# Nanobody variants against a bacterial plasmid stabilization system protein

The target is a bacterial plasmid stabilization system protein.

Target sequence: MRDYIFLRQAERYLRKMQPNDQVRIFNALDSLIADASTLDIKSLKGRSDFRLRVGKYRILFREDRENQVYVITSIGSRGDVYK

Starting nanobody, numbered sequentially rather than by an antibody scheme: QVQLVESGGGLVQPGGSLRLSCVASGFTFSSDEMFWMGWFRQAPGKEREGLSRILISEITYTSYSDSVKGRFTISRDNAKNTVYLQMNSLKPEDTAVYYCARGVYDFSSRRLYYYWGQGTQVTVSS

Folding the sequences together gives this model.
């Protein structure tokens, strides 16, 4: 994967976060591009997407292999991100 | 229509420096939208390589590939609608055509589009 992009819900959540937490999210996503094996990632049962844990935050994403990007579908805390 | 125009390339000796400029038209950097702009390069016979990108937003964030981290610095001037790439400690391996790009994700079609400039040649040689 060469890049990541944010769907509208994820972008909106990101804009409301404290600046230091925003940087943590971007650093985690850049690490996802560089080497996903170092990250806390789980596939989601019965779904085609994945969950990346970053501190108290959860990032839902899927792979778009045609465009070689991770699509960041949602950002949230714990259980709220799955709704 | 979106246009990106690179400038500032040329011939430089190893260890030298260059500053590339990318002037954008068809959109503004002061919009409320959040988007990436970045620098890429392509050497003869190689695939295009992403080097650096800057978030055009109130959020301050930049990122770099390992090959240029510490030597290259991306920056912007919103008033001039311009993105820069300051390249220091240049090596012969940095010889390539350098491209400015804007990535746009169309949410309705779920397609990623890149708008590319024409490129500017950088040659690092004695």

All structures and outcomes here are computed predictions, and none has been tested by experiment.

## Trial 1: L112F

The CDR3 mutation L112F is expected to enhance affinity over the starting design. The binder's Leu112 rests against only Asn67 of the target, whereas Phe112 also reaches the strand residues Ile5 and Val69. The larger ring probably helps by covering hydrophobic surface that leucine leaves exposed. Elsewhere, the binder's Phe40 gains a contact with the target's Met1. L112F is carried forward.

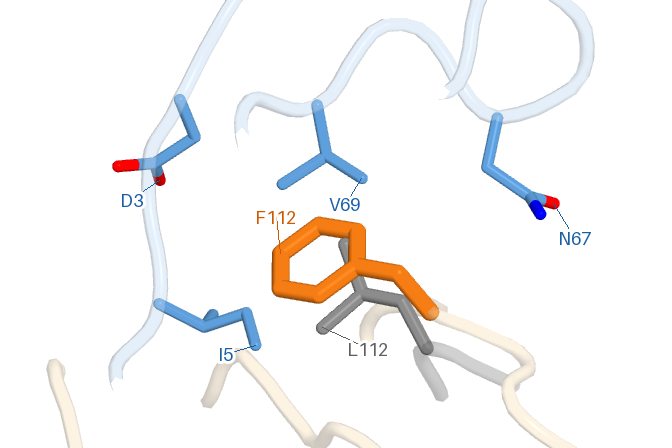
L112F, with the old side chain in gray, the new one in orange, and the target's Asp3, Ile5, Asn67 and Val69 in blue. Here and below, any dashes link polar atoms that lie close in one sampled model; the text goes by what most predictions agree on, which may be fewer bonds.

## Trial 2: I59L

With I59L in CDR2, the modelled interaction gets much weaker. The binder's Ile59 lies against a helical surface formed by the target's Leu14, Arg15, Gln22 and Phe26. The leucine variant cannot be placed reliably on the target, so its contacts are unknown. Since these side chains have the same size but branch at different carbons, the site seems sensitive to shape. Ile59 stays.

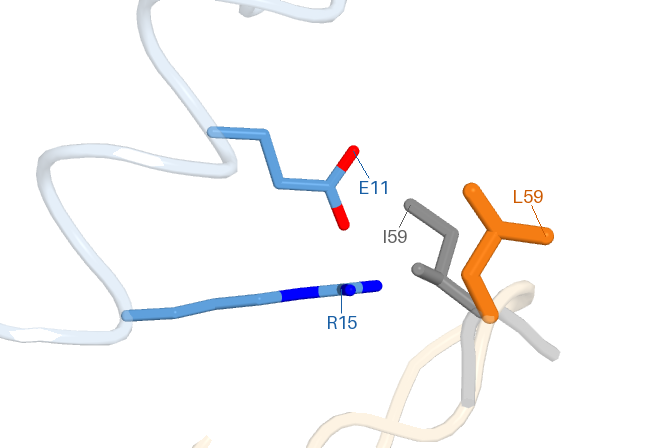
I59L near the target's Glu11 and Arg15, with the previous binder overlaid on the new pose.

## Trial 3: D32E

D32E, in CDR1, leaves predicted affinity about the same. The binder's Asp32 only grazes the target's Arg15, while Glu32 makes a backbone hydrogen bond to it. The binder's Glu33 gains a similar bond, but its Ile59 loses contact with that arginine. These small shifts may offset one another, and the best design so far retains Asp32.

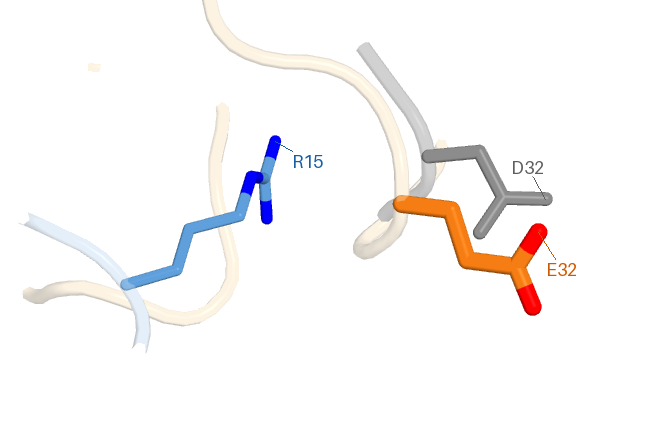
D32E beside the target's Arg15.

## Trial 4: I59F

Placing phenylalanine in CDR2 with I59F is expected to reduce affinity. The ring touches the same target residues as isoleucine does: Leu14, Arg15, Gln22 and Phe26. The contacts alone therefore do not explain the loss. Taken with I59L, the result suggests that hydrophobicity is not enough and that this surface suits the compact, beta-branched shape of isoleucine. The mutation is dropped.

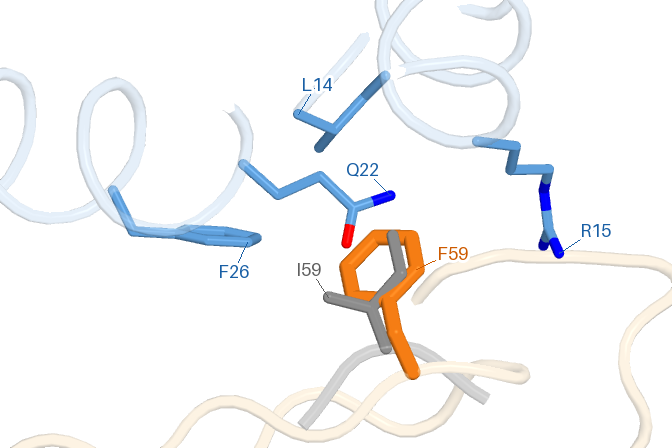
I59F among the target's Leu14, Arg15, Gln22 and Phe26.

## Trial 5: Y114Q

The modelled interaction gets weaker with Y114Q in CDR3. The binder's Tyr114 forms a hydrogen bond to the target's Asp3, and the glutamine variant has no dependable binding arrangement to compare with it. Glutamine can also donate hydrogen bonds, but it is shorter and more flexible, so it may fail to hold a donor where Asp3 can use it. Tyr114 is kept.

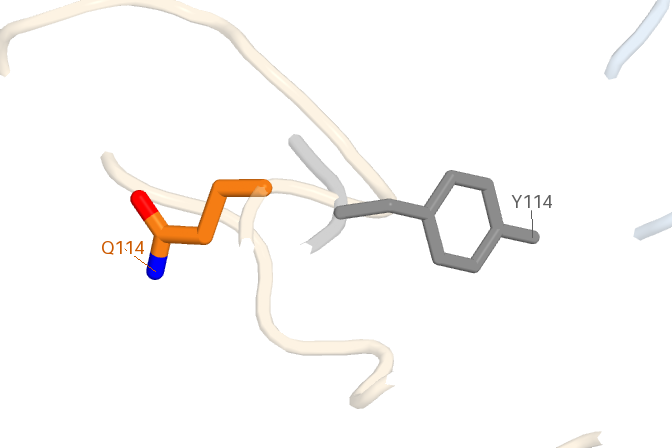
Y114Q, with the previous binder superimposed on the new pose and no target residue near enough to draw.

## Trial 6: S31E

S31E adds a negative charge to CDR1, and the modelled interaction gets stronger. The binder's Ser31 has no consistent partner on the target, and Glu31 only brushes the target's Arg15. Elsewhere, the binder's Glu33 gains a backbone hydrogen bond to Arg15, and its Tyr105 meets the target's Val69. In exchange, the binder's Met34 loses contact with Arg15, and its Trp36 loses a hydrogen bond to the backbone of the target's Tyr4.

Attraction between the acid and the arginine is a plausible cause, although so faint a contact cannot establish it. S31E joins L112F in the best design so far.

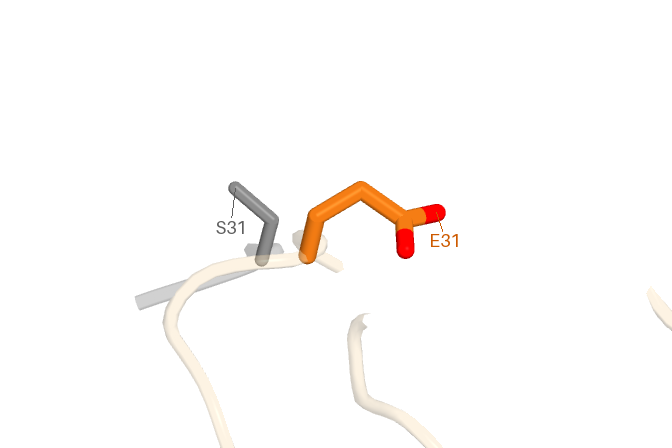
S31E, with no target residue close enough to be shown.

## Trial 7: W36F

W36F, in CDR1, is expected to enhance affinity greatly. Both tryptophan and phenylalanine sit against the target's Tyr4 and Phe26, so the visible differences lie elsewhere. The binder's Met34, Tyr61 and Phe112 gain contacts with the target's Arg15, Val23 and Arg2, respectively. Meanwhile, Met34 leaves the target's Phe6, and the binder's Ile59 leaves the target's Phe26.

One reading is that the smaller ring preserves the aromatic packing while letting the surrounding loops settle more comfortably. A side chain can thus matter even when its own partners stay the same. W36F is carried forward with S31E and L112F.

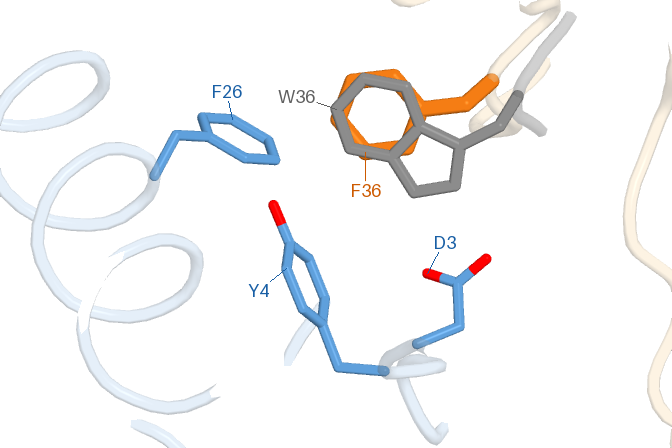
W36F alongside the target's Asp3, Tyr4 and Phe26.

## Trial 8: M34I

Predicted affinity falls with the CDR1 mutation M34I. The binder's Met34 lies along the target's helical residues Glu11 and Arg15. Ile34 keeps Glu11 and picks up the target's Phe6, but gives up Arg15. The long, flexible methionine probably follows this helix better than a shorter side chain that branches near the backbone. Met34 remains.

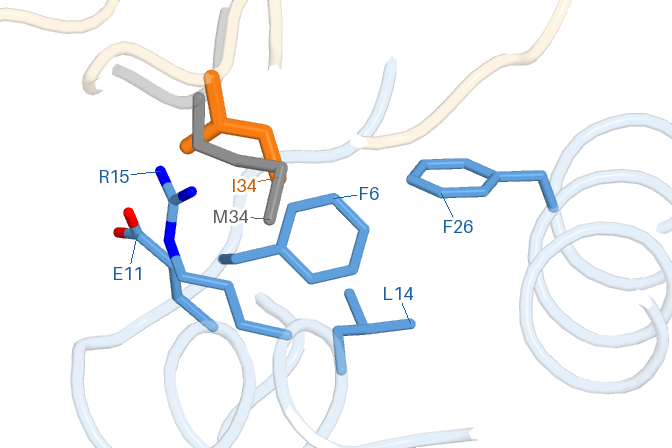
M34I with the target's Phe6, Glu11, Leu14, Arg15 and Phe26.

## Trial 9: F112Y

Adding a hydroxyl in CDR3 through F112Y makes no appreciable difference to the modelled interaction. Both rings touch the target's Arg2, Asp3, Asn67 and Val69, and both residues make a backbone hydrogen bond to Asn67. Tyrosine loses contact with the target's Ile5 and gains a hydrogen bond to Asp3, while the binder's Tyr114 loses its own bond to that aspartate. The new bond appears simply to replace an existing one, and Phe112 is retained.

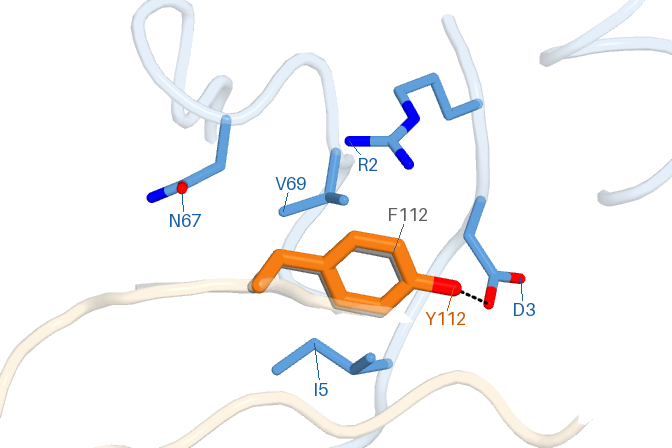
F112Y amid the target's Arg2, Asp3, Ile5, Asn67 and Val69.

## Trial 10: E58D

E58D shortens an acidic side chain in CDR2, and expected affinity is essentially unchanged. Glutamate and aspartate each form a salt bridge with the target's Arg15, and the binder's Ile59 regains contact with the target's Phe26. Arginine is long and flexible, which may let it meet either acid. The best design so far keeps Glu58.

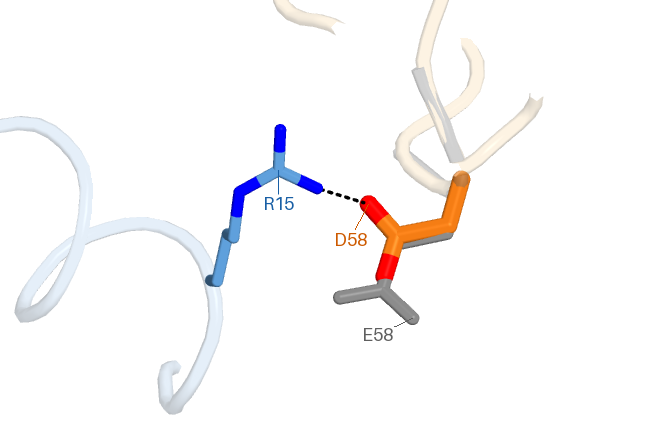
E58D next to the target's Arg15.

## Trial 11: R53H

The CDR2 mutation R53H is expected to reduce affinity sharply. The binder's Arg53 forms salt bridges with the target's Asp3 and Asp30 and a hydrogen bond to its Tyr4, linking a strand and a helix. With histidine, the binder's position on the target becomes uncertain. Histidine is shorter and mostly uncharged at neutral pH, so it probably has neither the reach nor the charge to engage both acids. Arg53 stays.

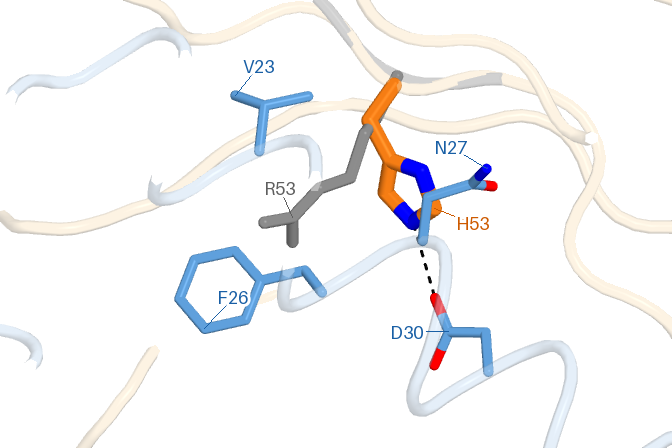
R53H near the target's Val23, Phe26, Asn27 and Asp30, with the previous binder laid over the new pose.

## Trial 12: D32Y

The modelled interaction holds steady when D32Y puts an aromatic ring into CDR1. Aspartate and tyrosine both make a backbone hydrogen bond to the target's Arg15. A bond through the main chain needs no particular side chain, which may explain why this position tolerates both glutamate and tyrosine. Asp32 is left in place.

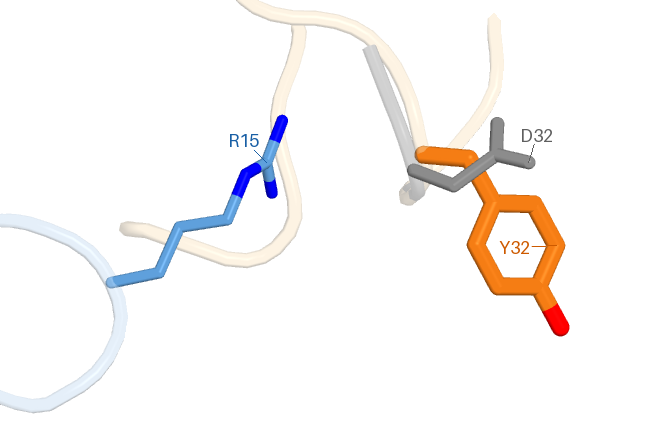
D32Y shown with the target's Arg15.

## Trial 13: Y114N

Y114N, in CDR3, weakens the modelled interaction. The binder's Tyr114 now leans on the target's Arg2 as well as bonding to its Asp3, whereas Asn114 makes no lasting contact. Like glutamine, asparagine seems unable to match the reach and flat surface of tyrosine.

Other loops shift too. The binder's Glu58 loses its salt bridge to the target's Arg15, and the binder's Ile59 trades the target's Leu14 and Arg15 for Pro19. New contacts from the binder's Met34 to the target's Leu14 and Phe26 apparently do not compensate. The mutation is set aside.

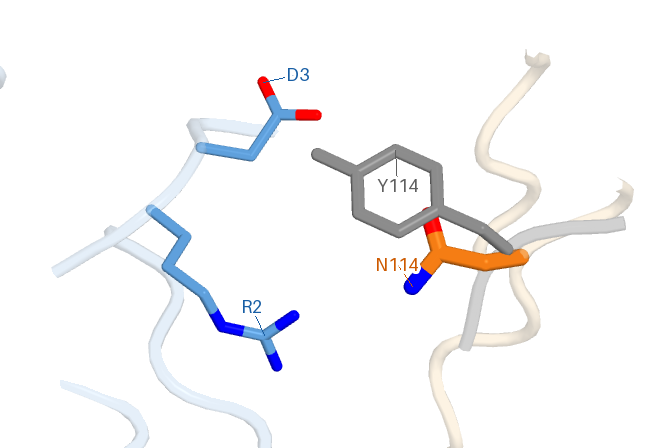
Y114N with the target's Arg2 and Asp3.

## Trial 14: T60A

Trimming a CDR2 side chain with T60A leaves predicted affinity roughly where it was. Threonine and alanine each make only glancing contact with the target's Val23, so there is probably little to lose. The binder's Arg110 comes near the target's Arg62, but this pairing of like charges brings no evident net penalty. Thr60 is kept.

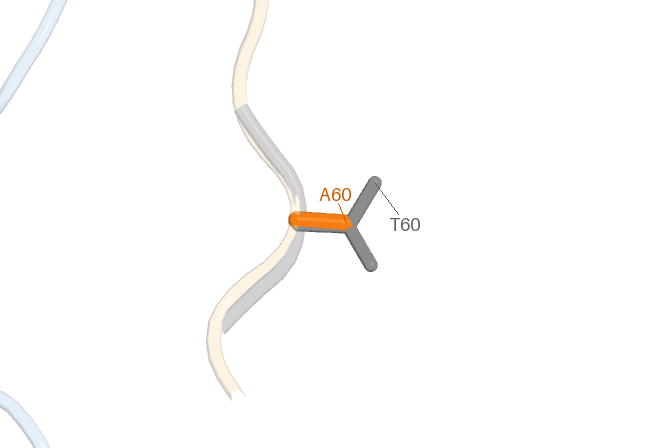
T60A, with no target residue within drawing distance.

## Trial 15: E58Y

E58Y, in CDR2, is expected to reduce affinity. The binder's Glu58 forms a salt bridge with the target's Arg15, while Tyr58 lies against that arginine and hydrogen-bonds to its backbone. The binder's Ile59 also loses the target's Leu14 and Arg15, although the binder's Met34 picks up Leu14. Since aspartate is tolerated here, the loss of negative charge is a likely cause, and the bulky ring may also displace its neighbor. Glu58 remains.

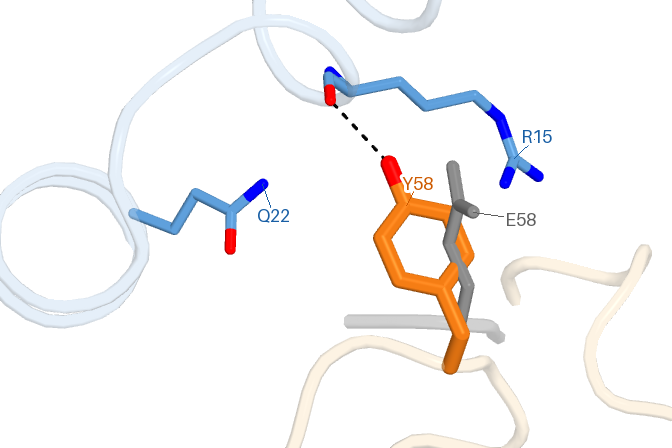
E58Y beside the target's Arg15 and Gln22.

## Trial 16: Y105G

Y105G removes a CDR3 side chain, and the modelled interaction gets far weaker. The binder's Tyr105 covers the target's Ile5 and Val69 and forms a hydrogen bond to its Asp64. No trustworthy placement emerges for the glycine variant. Glycine offers neither ring nor hydroxyl and may also loosen the loop, and this trial cannot separate those effects. Tyr105 is retained.

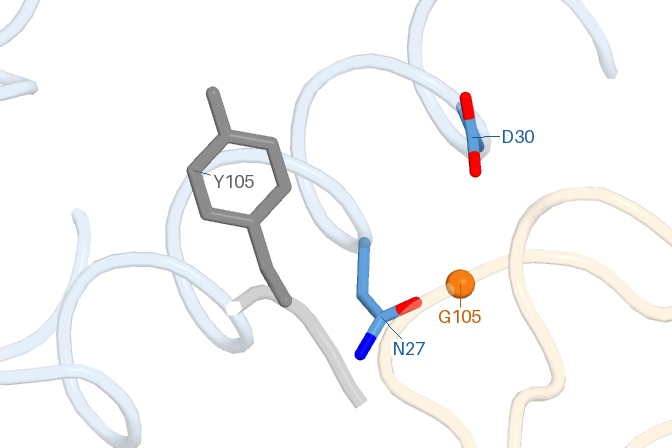
Y105G near the target's Asn27 and Asp30, with the previous binder overlaid on the new pose.

## Trial 17: Y114Q

Y114Q in CDR3, now made on a design that also carries S31E and W36F, is expected to reduce affinity greatly. Gln114 finds no stable partner, giving up the tyrosine's contacts with the target's Arg2 and Asp3. The binder's Glu33 and Glu58 lose their bonds to the target's Arg15, and the binder's Met34 leaves the target's Glu11. In return, the binder's Ile59 reaches the target's Pro19 and Phe26, and the binder's Tyr61 bonds to the backbone of Phe26.

The predicted loss is larger than in trial 5, suggesting that the cost of a mutation depends on the design around it. Tyr114 stays.

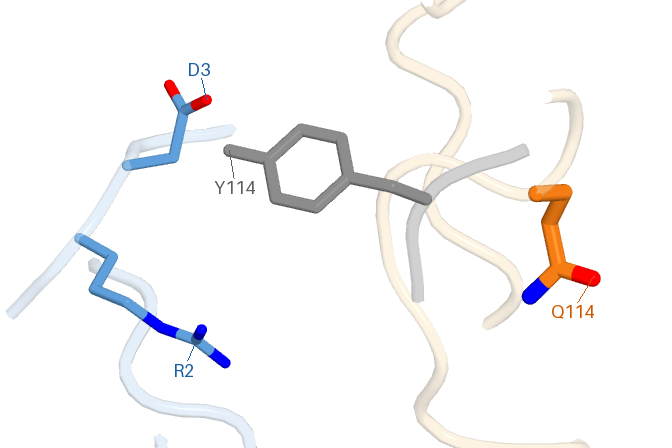
Y114Q alongside the target's Arg2 and Asp3.

## The best design and what the target wants

The best design overall is that of trial 7, combining S31E, W36F and L112F. Its interface is predicted with confidence, and its modelled interaction is much stronger than that of the starting design.

Final sequence: QVQLVESGGGLVQPGGSLRLSCVASGFTFSEDEMFFMGWFRQAPGKEREGLSRILISEITYTSYSDSVKGRFTISRDNAKNTVYLQMNSLKPEDTAVYYCARGVYDFSSRRFYYYWGQGTQVTVSS

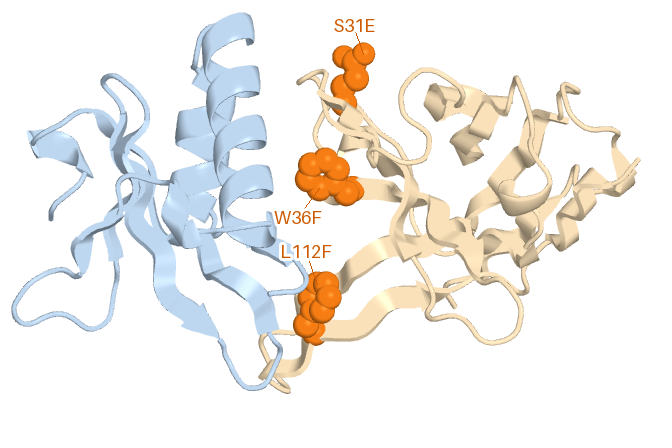
The whole final complex, with the target in pale blue, the binder in pale orange, and the side chains changed by S31E, W36F and L112F as orange spheres.

Along the target's strands, the predictions favor aromatic side chains in CDR3. The binder's Tyr105 and Phe112 cover the target's Ile5 and Val69, and the binder's Tyr114 engages the target's Arg2 and Asp3. Tyrosine serves about as well as phenylalanine at position 112. Against the target's Tyr4 and Phe26, phenylalanine is strongly preferred to tryptophan at binder position 36. The binder's Leu55, Tyr61 and Phe107 also line the interface, but no trial tests them.

The predictions also favor complementary charge. Arginine at binder position 53 spans the target's Asp3 and Asp30, while the target's Arg15 suits either acid at binder position 58 and, less directly, glutamate at 31. On the nearby helical surface, methionine at binder position 34 and isoleucine at 59 fare best among the residues tried. Positions 32 and 60 tolerate the mutations tested.

The changes to avoid in the binder are histidine at 53, leucine or phenylalanine at 59, glycine at 105, glutamine or asparagine at 114, isoleucine at 34 and tyrosine at 58, all of which are expected to reduce affinity.